# Mutating a nanobody against a Plicaturopsis crispa EthD domain-containing protein

The target was an EthD domain-containing protein from Plicaturopsis crispa FD-325 SS-3.

Target sequence: MSVRTDRVRVVGLVKRKEGISKEEFNRYWVEHGKLFAGLAVVKRNLLKYEQCFVHSDTVRAFGLPAVDYDGIGIVEAESFAKIAEIISDEEFTRIIPQDEEKFLDRAATRPFPLNIATVLDKNVQ

Starting nanobody (numbered sequentially, not by an antibody scheme): QVQLVESGGGLVQAGGSLRLSCVVSGSSILAVRMGWYRQAPGKQRELVAAIKADGKTKYVDSVKGRFTISKDNAKKTVYLQMNSLKPEDTADYFCNLELYYGENPNVWGQGTQVTVSS

The predicted pose of the binder on its target:
């Protein structure tokens, strides 16, 4: 089976707000993630939420190009409509954008909607 | 890139009806809301109707009960059904999409002219 039909994914390339360190961004983002995951609409609609932090030492050690982003946020849901409902939810819109302004460069953040093909996963059947 | 293309404008007599369509091309996955604005000659652009992903709607008072906003996610299309049209509804109508992220989070169409004759 090549492409999954049971869920979709959105990844977000995230960049820290001007004037904060990478360490401050990571700390804020972790706490933000707890706030985000606690929302009723998020618990109802998301199947997965992960925060991936750029591992700068490894990028340098392997001679890879520097990246202009600080991390990748990953959400999965049964449909893109379920994800869109989150960002328009009343409780979400009252809380989350304000918290993001503390640490996130929202203008630079780039979402990518994706379909998934699981080719190898030894931990899940 | 997100692009919006409006259609359905035209000339109609007072009391008539028109249905505007706005086709969204590109990714609109993180649209906070979609809406219709209008601009009459010599006036500022004003909100007419908006719809959020959860289906909740908002209308300016002058069109309540006469206009209905709706969307079709499968066709990536937003509609404005305009009934009981009045000469004061004459304007350019613009589709708008508000994105959650991005440098330019408000995306606009080119507009479609609605003219209501008495």

Every structure and binding effect here was computed rather than measured, so treat each as a model's educated guess.

## 1. P to R at position 105

P to R at position 105, in CDR3, yielded a binder predicted to grip the target more firmly than the starting design. The proline had made no lasting contact, while the arginine sat near target R106. Two neighboring positive charges would normally repel, so the contacts did not explain the gain. This mutant became the incumbent.

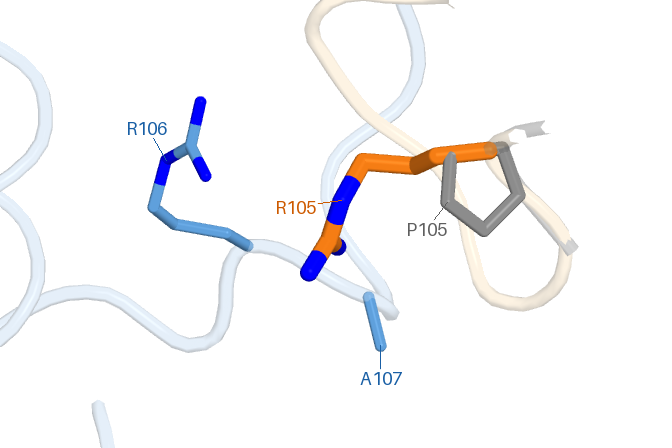
P to R at binder position 105, with the old side chain in gray, the new one in orange, and target R106 and A107 in blue. These views use one predicted model apiece and draw its polar contacts as dashes; the text counts only contacts that most of the models share.

## 2. Y to L at position 100

The predicted binding verdict for Y to L at position 100, in CDR3, was about steady. The tyrosine had rested against target I87, F92, P97 and E100 and hydrogen bonded to E100. Leucine kept only the hydrophobic contacts with target I87 and F92, plus the backbone hydrogen bond to target R106.

Elsewhere, binder Y101 lost touch with target L104, while binder D54 gained packing and a backbone hydrogen bond with target S88. The gains may have offset the losses. The incumbent stayed.

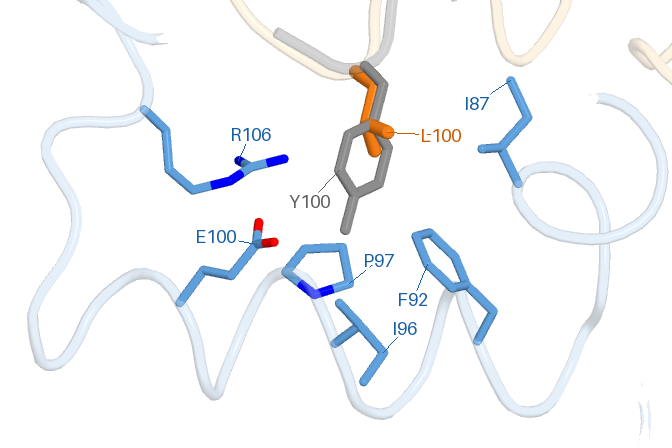
Y to L at binder position 100, with target I87, F92, P97, E100 and R106.

## 3. R to G at position 105

The model's guess was that R to G at position 105 greatly weakened binding. The arginine had been near target R106, but with glycine the nanobody could not be placed reliably on the target. Removing a like charge was evidently no help, perhaps because glycine also made CDR3 floppier. Arginine was retained.

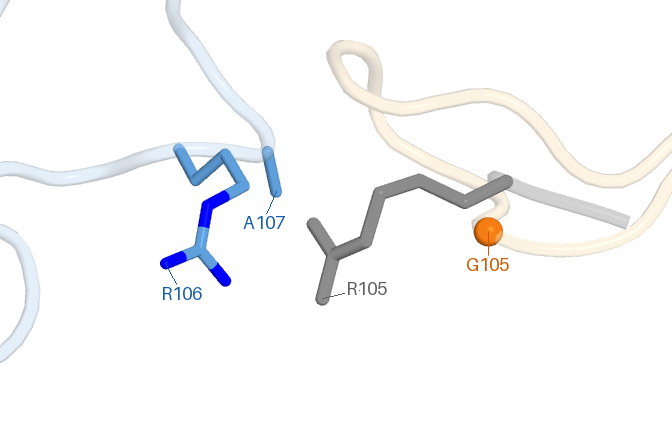
R to G at binder position 105, with target R106 and A107.

## 4. Y to F at position 101

Y to F at position 101, in CDR3, gave a binder expected to hold the target less firmly than the incumbent. The tyrosine had hydrogen bonded to target E100 and lain against target E100, L104, R106, T109 and P111. Phenylalanine kept just the last three, although binder Y100 picked up contact with target R106.

The two side chains differ only by a hydroxyl, so its bond to the target carboxylate probably helped seat the ring. The mutation was dropped.

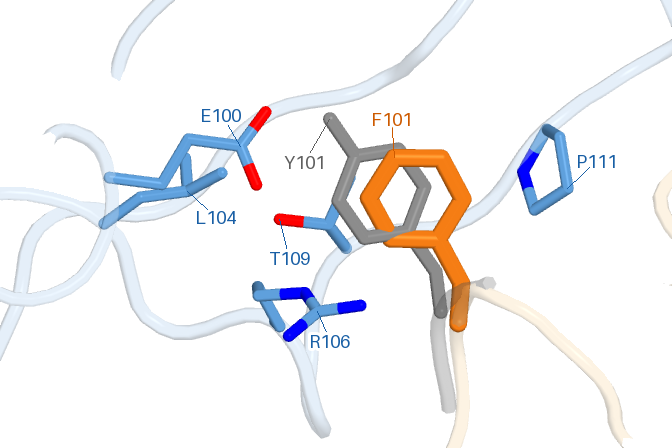
Y to F at binder position 101, with target E100, L104, R106, T109 and P111.

## 5. Positions 53, 101 and 105

For A to Y at position 53, Y to W at position 101 and R to Q at position 105, the computed verdict was worse binding. In CDR2, binder Y53 kept alanine's contact with target A84 and added A81. Binder W101 still hydrogen bonded to target E100 but no longer packed against it. Binder Q105 replaced the like-charge pairing with a hydrogen bond to target R106, and binder K52 lost its packing against target S88.

The new contacts apparently did not repay what was lost, but no single mutation could be blamed. None was kept.

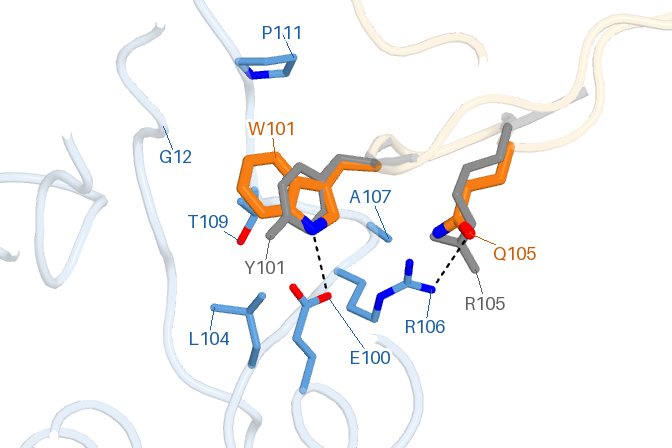
Y to W at binder position 101 and R to Q at 105, with target E100, L104, R106, T109 and P111.

## 6. R to K at position 105

My reading of the prediction was that R to K at position 105 weakened binding. Lysine, like arginine, sat near target R106, but the backbone hydrogen bond between binder E103 and target A107 disappeared. Positive charge alone therefore seemed insufficient, and arginine's longer reach or flat guanidinium group may have helped position the loop. The incumbent stood.

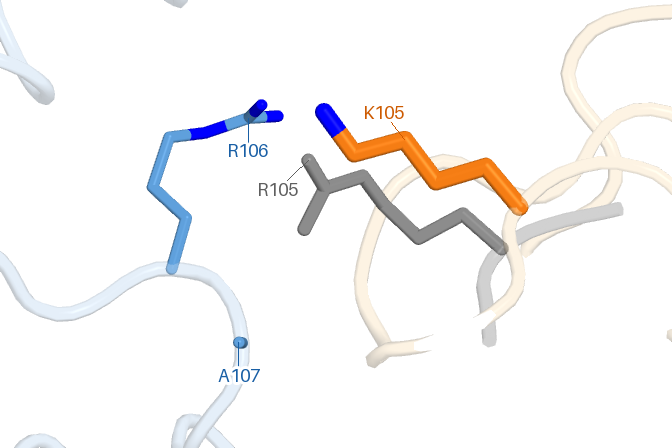
R to K at binder position 105, with target R106 and A107.

## 7. Y to R at position 100

Y to R at position 100 produced a binder with a far looser predicted grip than the incumbent. No trustworthy bound arrangement emerged. The tyrosine had covered target I87, F92 and P97, and burying a charge against that greasy patch was probably costly, even with target E100 nearby. The mutant was discarded.

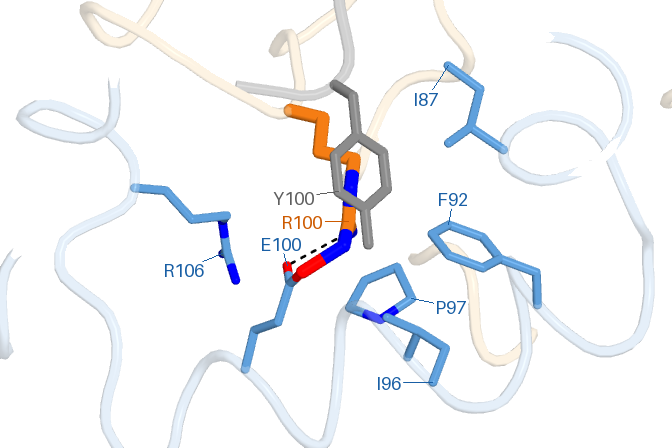
Y to R at binder position 100, with target I87, F92, P97, E100 and R106.

## 8. Positions 30, 100 and 105

With L to F at position 30, Y to N at position 100 and R to D at position 105, the modelled verdict was much worse binding. Binder L30, in CDR1, had nestled against target I87 and P111, but the mutant's placement was too uncertain to assign new contacts.

Extra bulk at position 30, a small polar residue facing the target's hydrophobic patch, or the loss of arginine could each have contributed. All three were dropped.

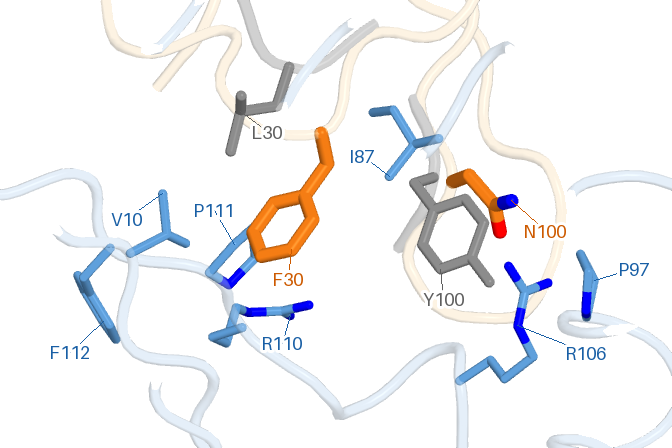
Y to N at binder position 100 and L to F at 30, overlaid on the incumbent's pose, with target V10, I87, P97, R106 and P111.

## 9. Positions 32, 100 and 103

The model's guess was that V to H at position 32, Y to F at position 100 and E to I at position 103 sharply weakened binding. Binder V32, in CDR1, had only grazed target I87 and S88, and binder E103 had bonded to target A107 backbone to backbone. The mutant gave no dependable complex.

Phenylalanine could not hydrogen bond to target E100, but neither could the tolerated leucine in mutant 2, so that loss alone seemed an unlikely cause. The incumbent remained.

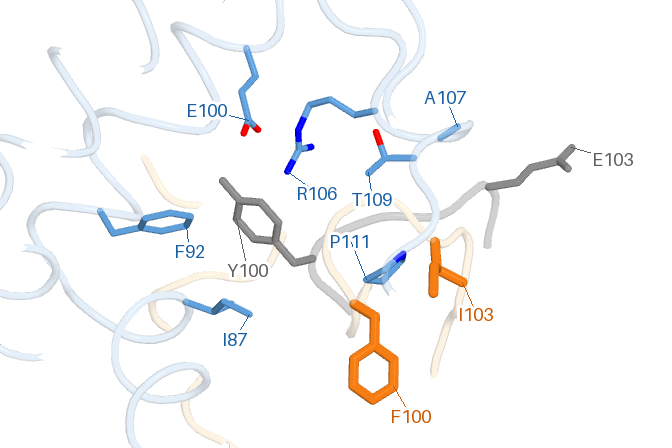
Y to F at binder position 100 and E to I at 103, with target I87, F92, E100, R106 and A107.

## 10. Positions 30, 53 and 105

L to W at position 30, A to G at position 53 and R to N at position 105 yielded a binder predicted to grip far less firmly than the incumbent. Its position on the target was unresolved. Tryptophan may have crowded leucine's spot by target I87 and P111, and glycine lacked alanine's methyl for contacting target A84. Replacing binder R105 had already hurt on its own, so the blame could not be divided. Nothing was carried forward.

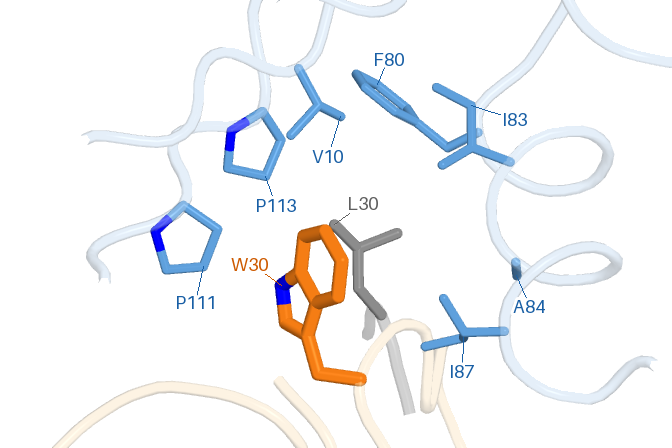
L to W at binder position 30, with target F80, I83, A84, I87, P111 and P113.

## 11. Positions 32, 102 and 103

For V to W at position 32, G to S at position 102 and E to N at position 103, the predicted verdict was greatly worsened binding. Binder G102 and E103 had paired their backbones with target R106 and A107, whereas the mutant found no convincing fit.

Glycine allows backbone angles that serine disfavors, so that pairing may have been strained. Tryptophan could equally have been too large beside target I87 and S88. The incumbent stayed.

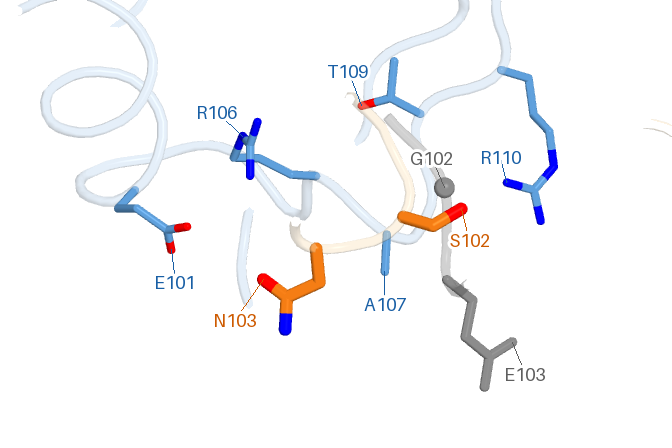
G to S at binder position 102 and E to N at 103, with target R106, A107 and T109.

## 12. Positions 28, 31 and 102

Going by the model, S to F at position 28, A to K at position 31 and G to S at position 102 severely weakened binding. In CDR1, binder S28 had lacked a stable contact and A31 had only brushed target I87. The mutant's contacts could not be established.

Serine at position 102 had now appeared in two large losses, which made it a suspect, although it was never tested alone. These mutations were set aside.

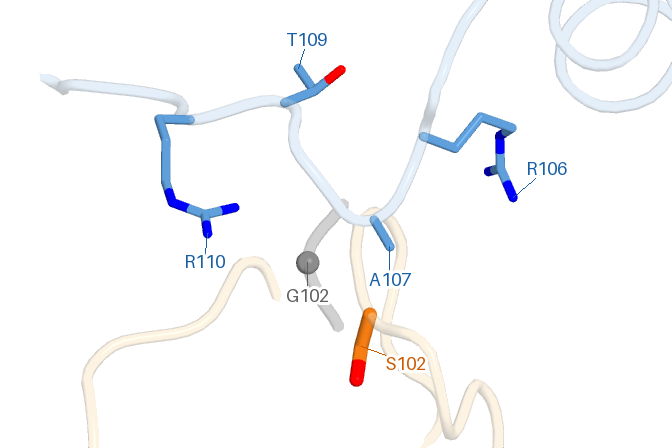
G to S at binder position 102, with target R106, A107, T109 and R110.

## 13. Positions 32, 99 and 100

V to Q at position 32, L to A at position 99 and Y to L at position 100 yielded a binder predicted to grip far more firmly than the incumbent. Where valine had skimmed the surface, binder Q32 hydrogen bonded to target T93 and the backbone of target I87. Binder position 99 made no persistent contact before or after. Binder L100 again kept target I87, F92 and the backbone bond to R106, giving up P97 and E100.

In CDR2, binder A53 gained contact with target I87, and both A53 and D54 formed backbone hydrogen bonds to target S88. Binder Y101 lost target L104.

Leucine alone had been neutral, so the gain presumably needed at least one of the other mutations. Glutamine's flexible amide, able to both donate and accept hydrogen bonds, was a plausible contributor, but A99 might have reshaped CDR3 indirectly. All three entered the new incumbent.

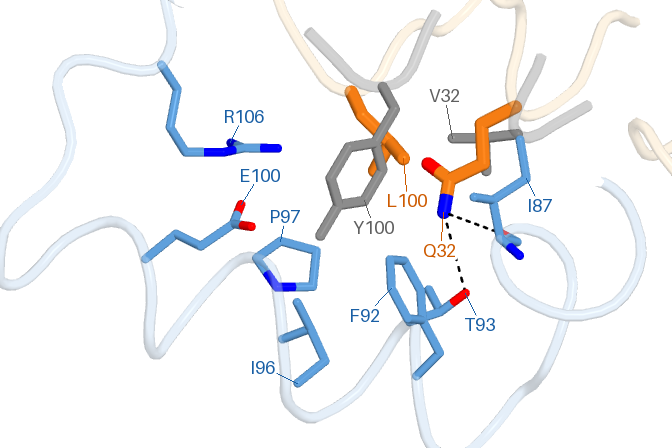
Y to L at binder position 100 and V to Q at 32, with target I87, F92, T93 and R106.

## 14. Positions 29, 30 and 31

For I to G at position 29, L to M at position 30 and A to V at position 31, the computed verdict was improved binding. Binder position 29 had no steady contact in either design, and position 31 still only brushed target I87. Binder L30 had by now touched only target I87, whereas M30 also reached P111, perhaps thanks to its longer, unbranched chain.

Farther away, binder R105 gained a salt bridge to target E101, while binder A53 lost target A84 and binder E103 lost its backbone bond to target A107. With shifts across all three loops, the credit belonged to the set, and this mutant became the incumbent.

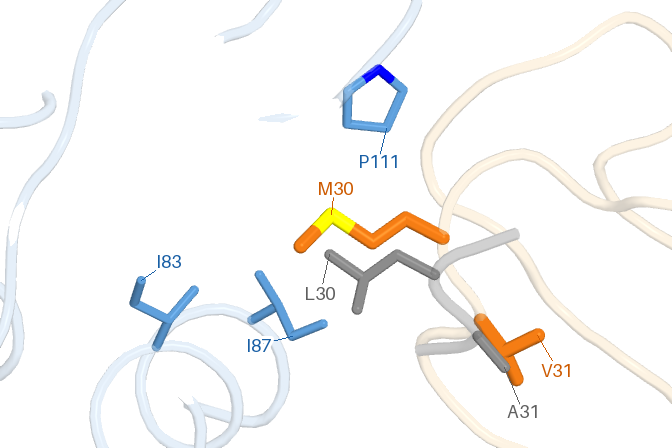
L to M at binder position 30 and A to V at 31, with target I83, I87 and P111.

## 15. Positions 101, 103 and 105

The model's guess was that Y to M at position 101, E to G at position 103 and R to P at position 105 greatly weakened binding. Binder M101 touched target T109 and P111 but lost tyrosine's hydrogen bond to target E100 and its packing against E100 and R106. Proline gave up the salt bridge to target E101 and the contact with target R106. Binder position 103 remained in light contact with target A107.

Binder G102 gained a backbone bond to target T109, while binder Q32 lost its bond to target T93. Releasing both target glutamates plausibly contributed to the decline. The incumbent held.

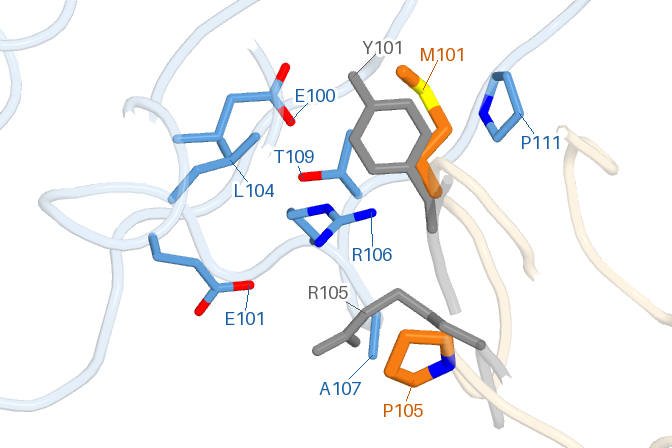
Y to M at binder position 101 and R to P at 105, with target E100, E101, R106, T109 and P111.

## 16. Positions 53, 54 and 105

A to G at position 53, D to S at position 54 and R to D at position 105 gave a binder expected to hold far less firmly than the incumbent. No reliable complex was obtained. Binder A53 had leaned on target I87 and binder D54 on target A84, E85 and S88, with both backbones bonded to S88.

Trimming those side chains may have loosened CDR2, and aspartate at position 105 could have turned attraction to target E101 into repulsion. The mutant was not kept.

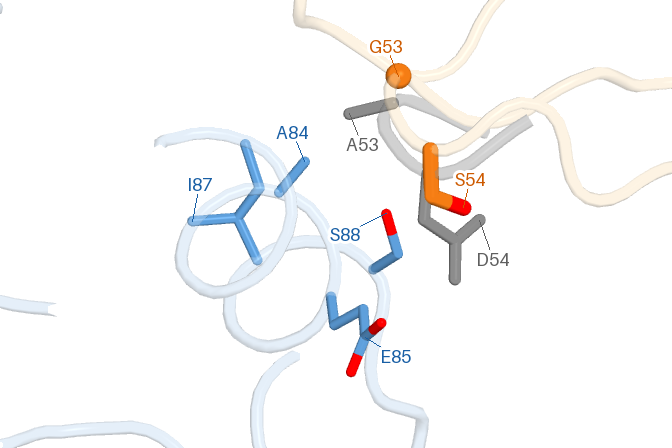
D to S at binder position 54 and A to G at 53, overlaid on the incumbent's pose, with target A84, E85, I87 and S88.

## The best design and what the target wanted

Mutant 14 was the best overall, with far stronger predicted binding than the start. Its new residues were G29, M30, V31, Q32, A99, L100 and R105.

Final sequence: QVQLVESGGGLVQAGGSLRLSCVVSGSSGMVQRMGWYRQAPGKQRELVAAIKADGKTKYVDSVKGRFTISKDNAKKTVYLQMNSLKPEDTADYFCNLEALYGENRNVWGQGTQVTVSS

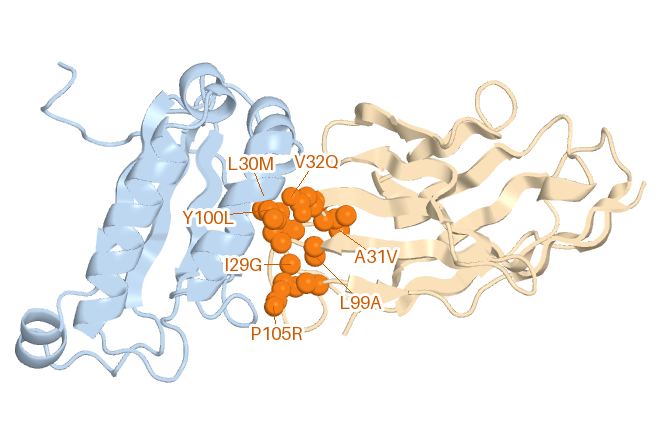
The whole final complex, with the target in pale blue, the binder in pale orange and side chains that differ from the start as orange spheres.

The predictions favored hydrophobic cover around target I87: methionine at binder position 30, alanine at 53, and leucine or tyrosine at 100, which also reached target F92. Around that patch they favored polar anchors. Binder Q32 bonded to target I87 and T93, binder K52, A53 and D54 all bonded to target S88, and K52 formed a salt bridge with target E90.

In CDR3, they favored tyrosine at 101 to donate a hydrogen bond to target E100, glycine at 102 for backbone pairing with target R106, and arginine at 105, which ultimately reached target E101.

The clearest binder changes to avoid, each predicted to hurt on its own, were arginine at 100, phenylalanine at 101, and glycine or lysine at 105. Aromatic residues at 30 or 32, glycine at 53 and serine at 102 also looked risky, but were only tried alongside other mutations.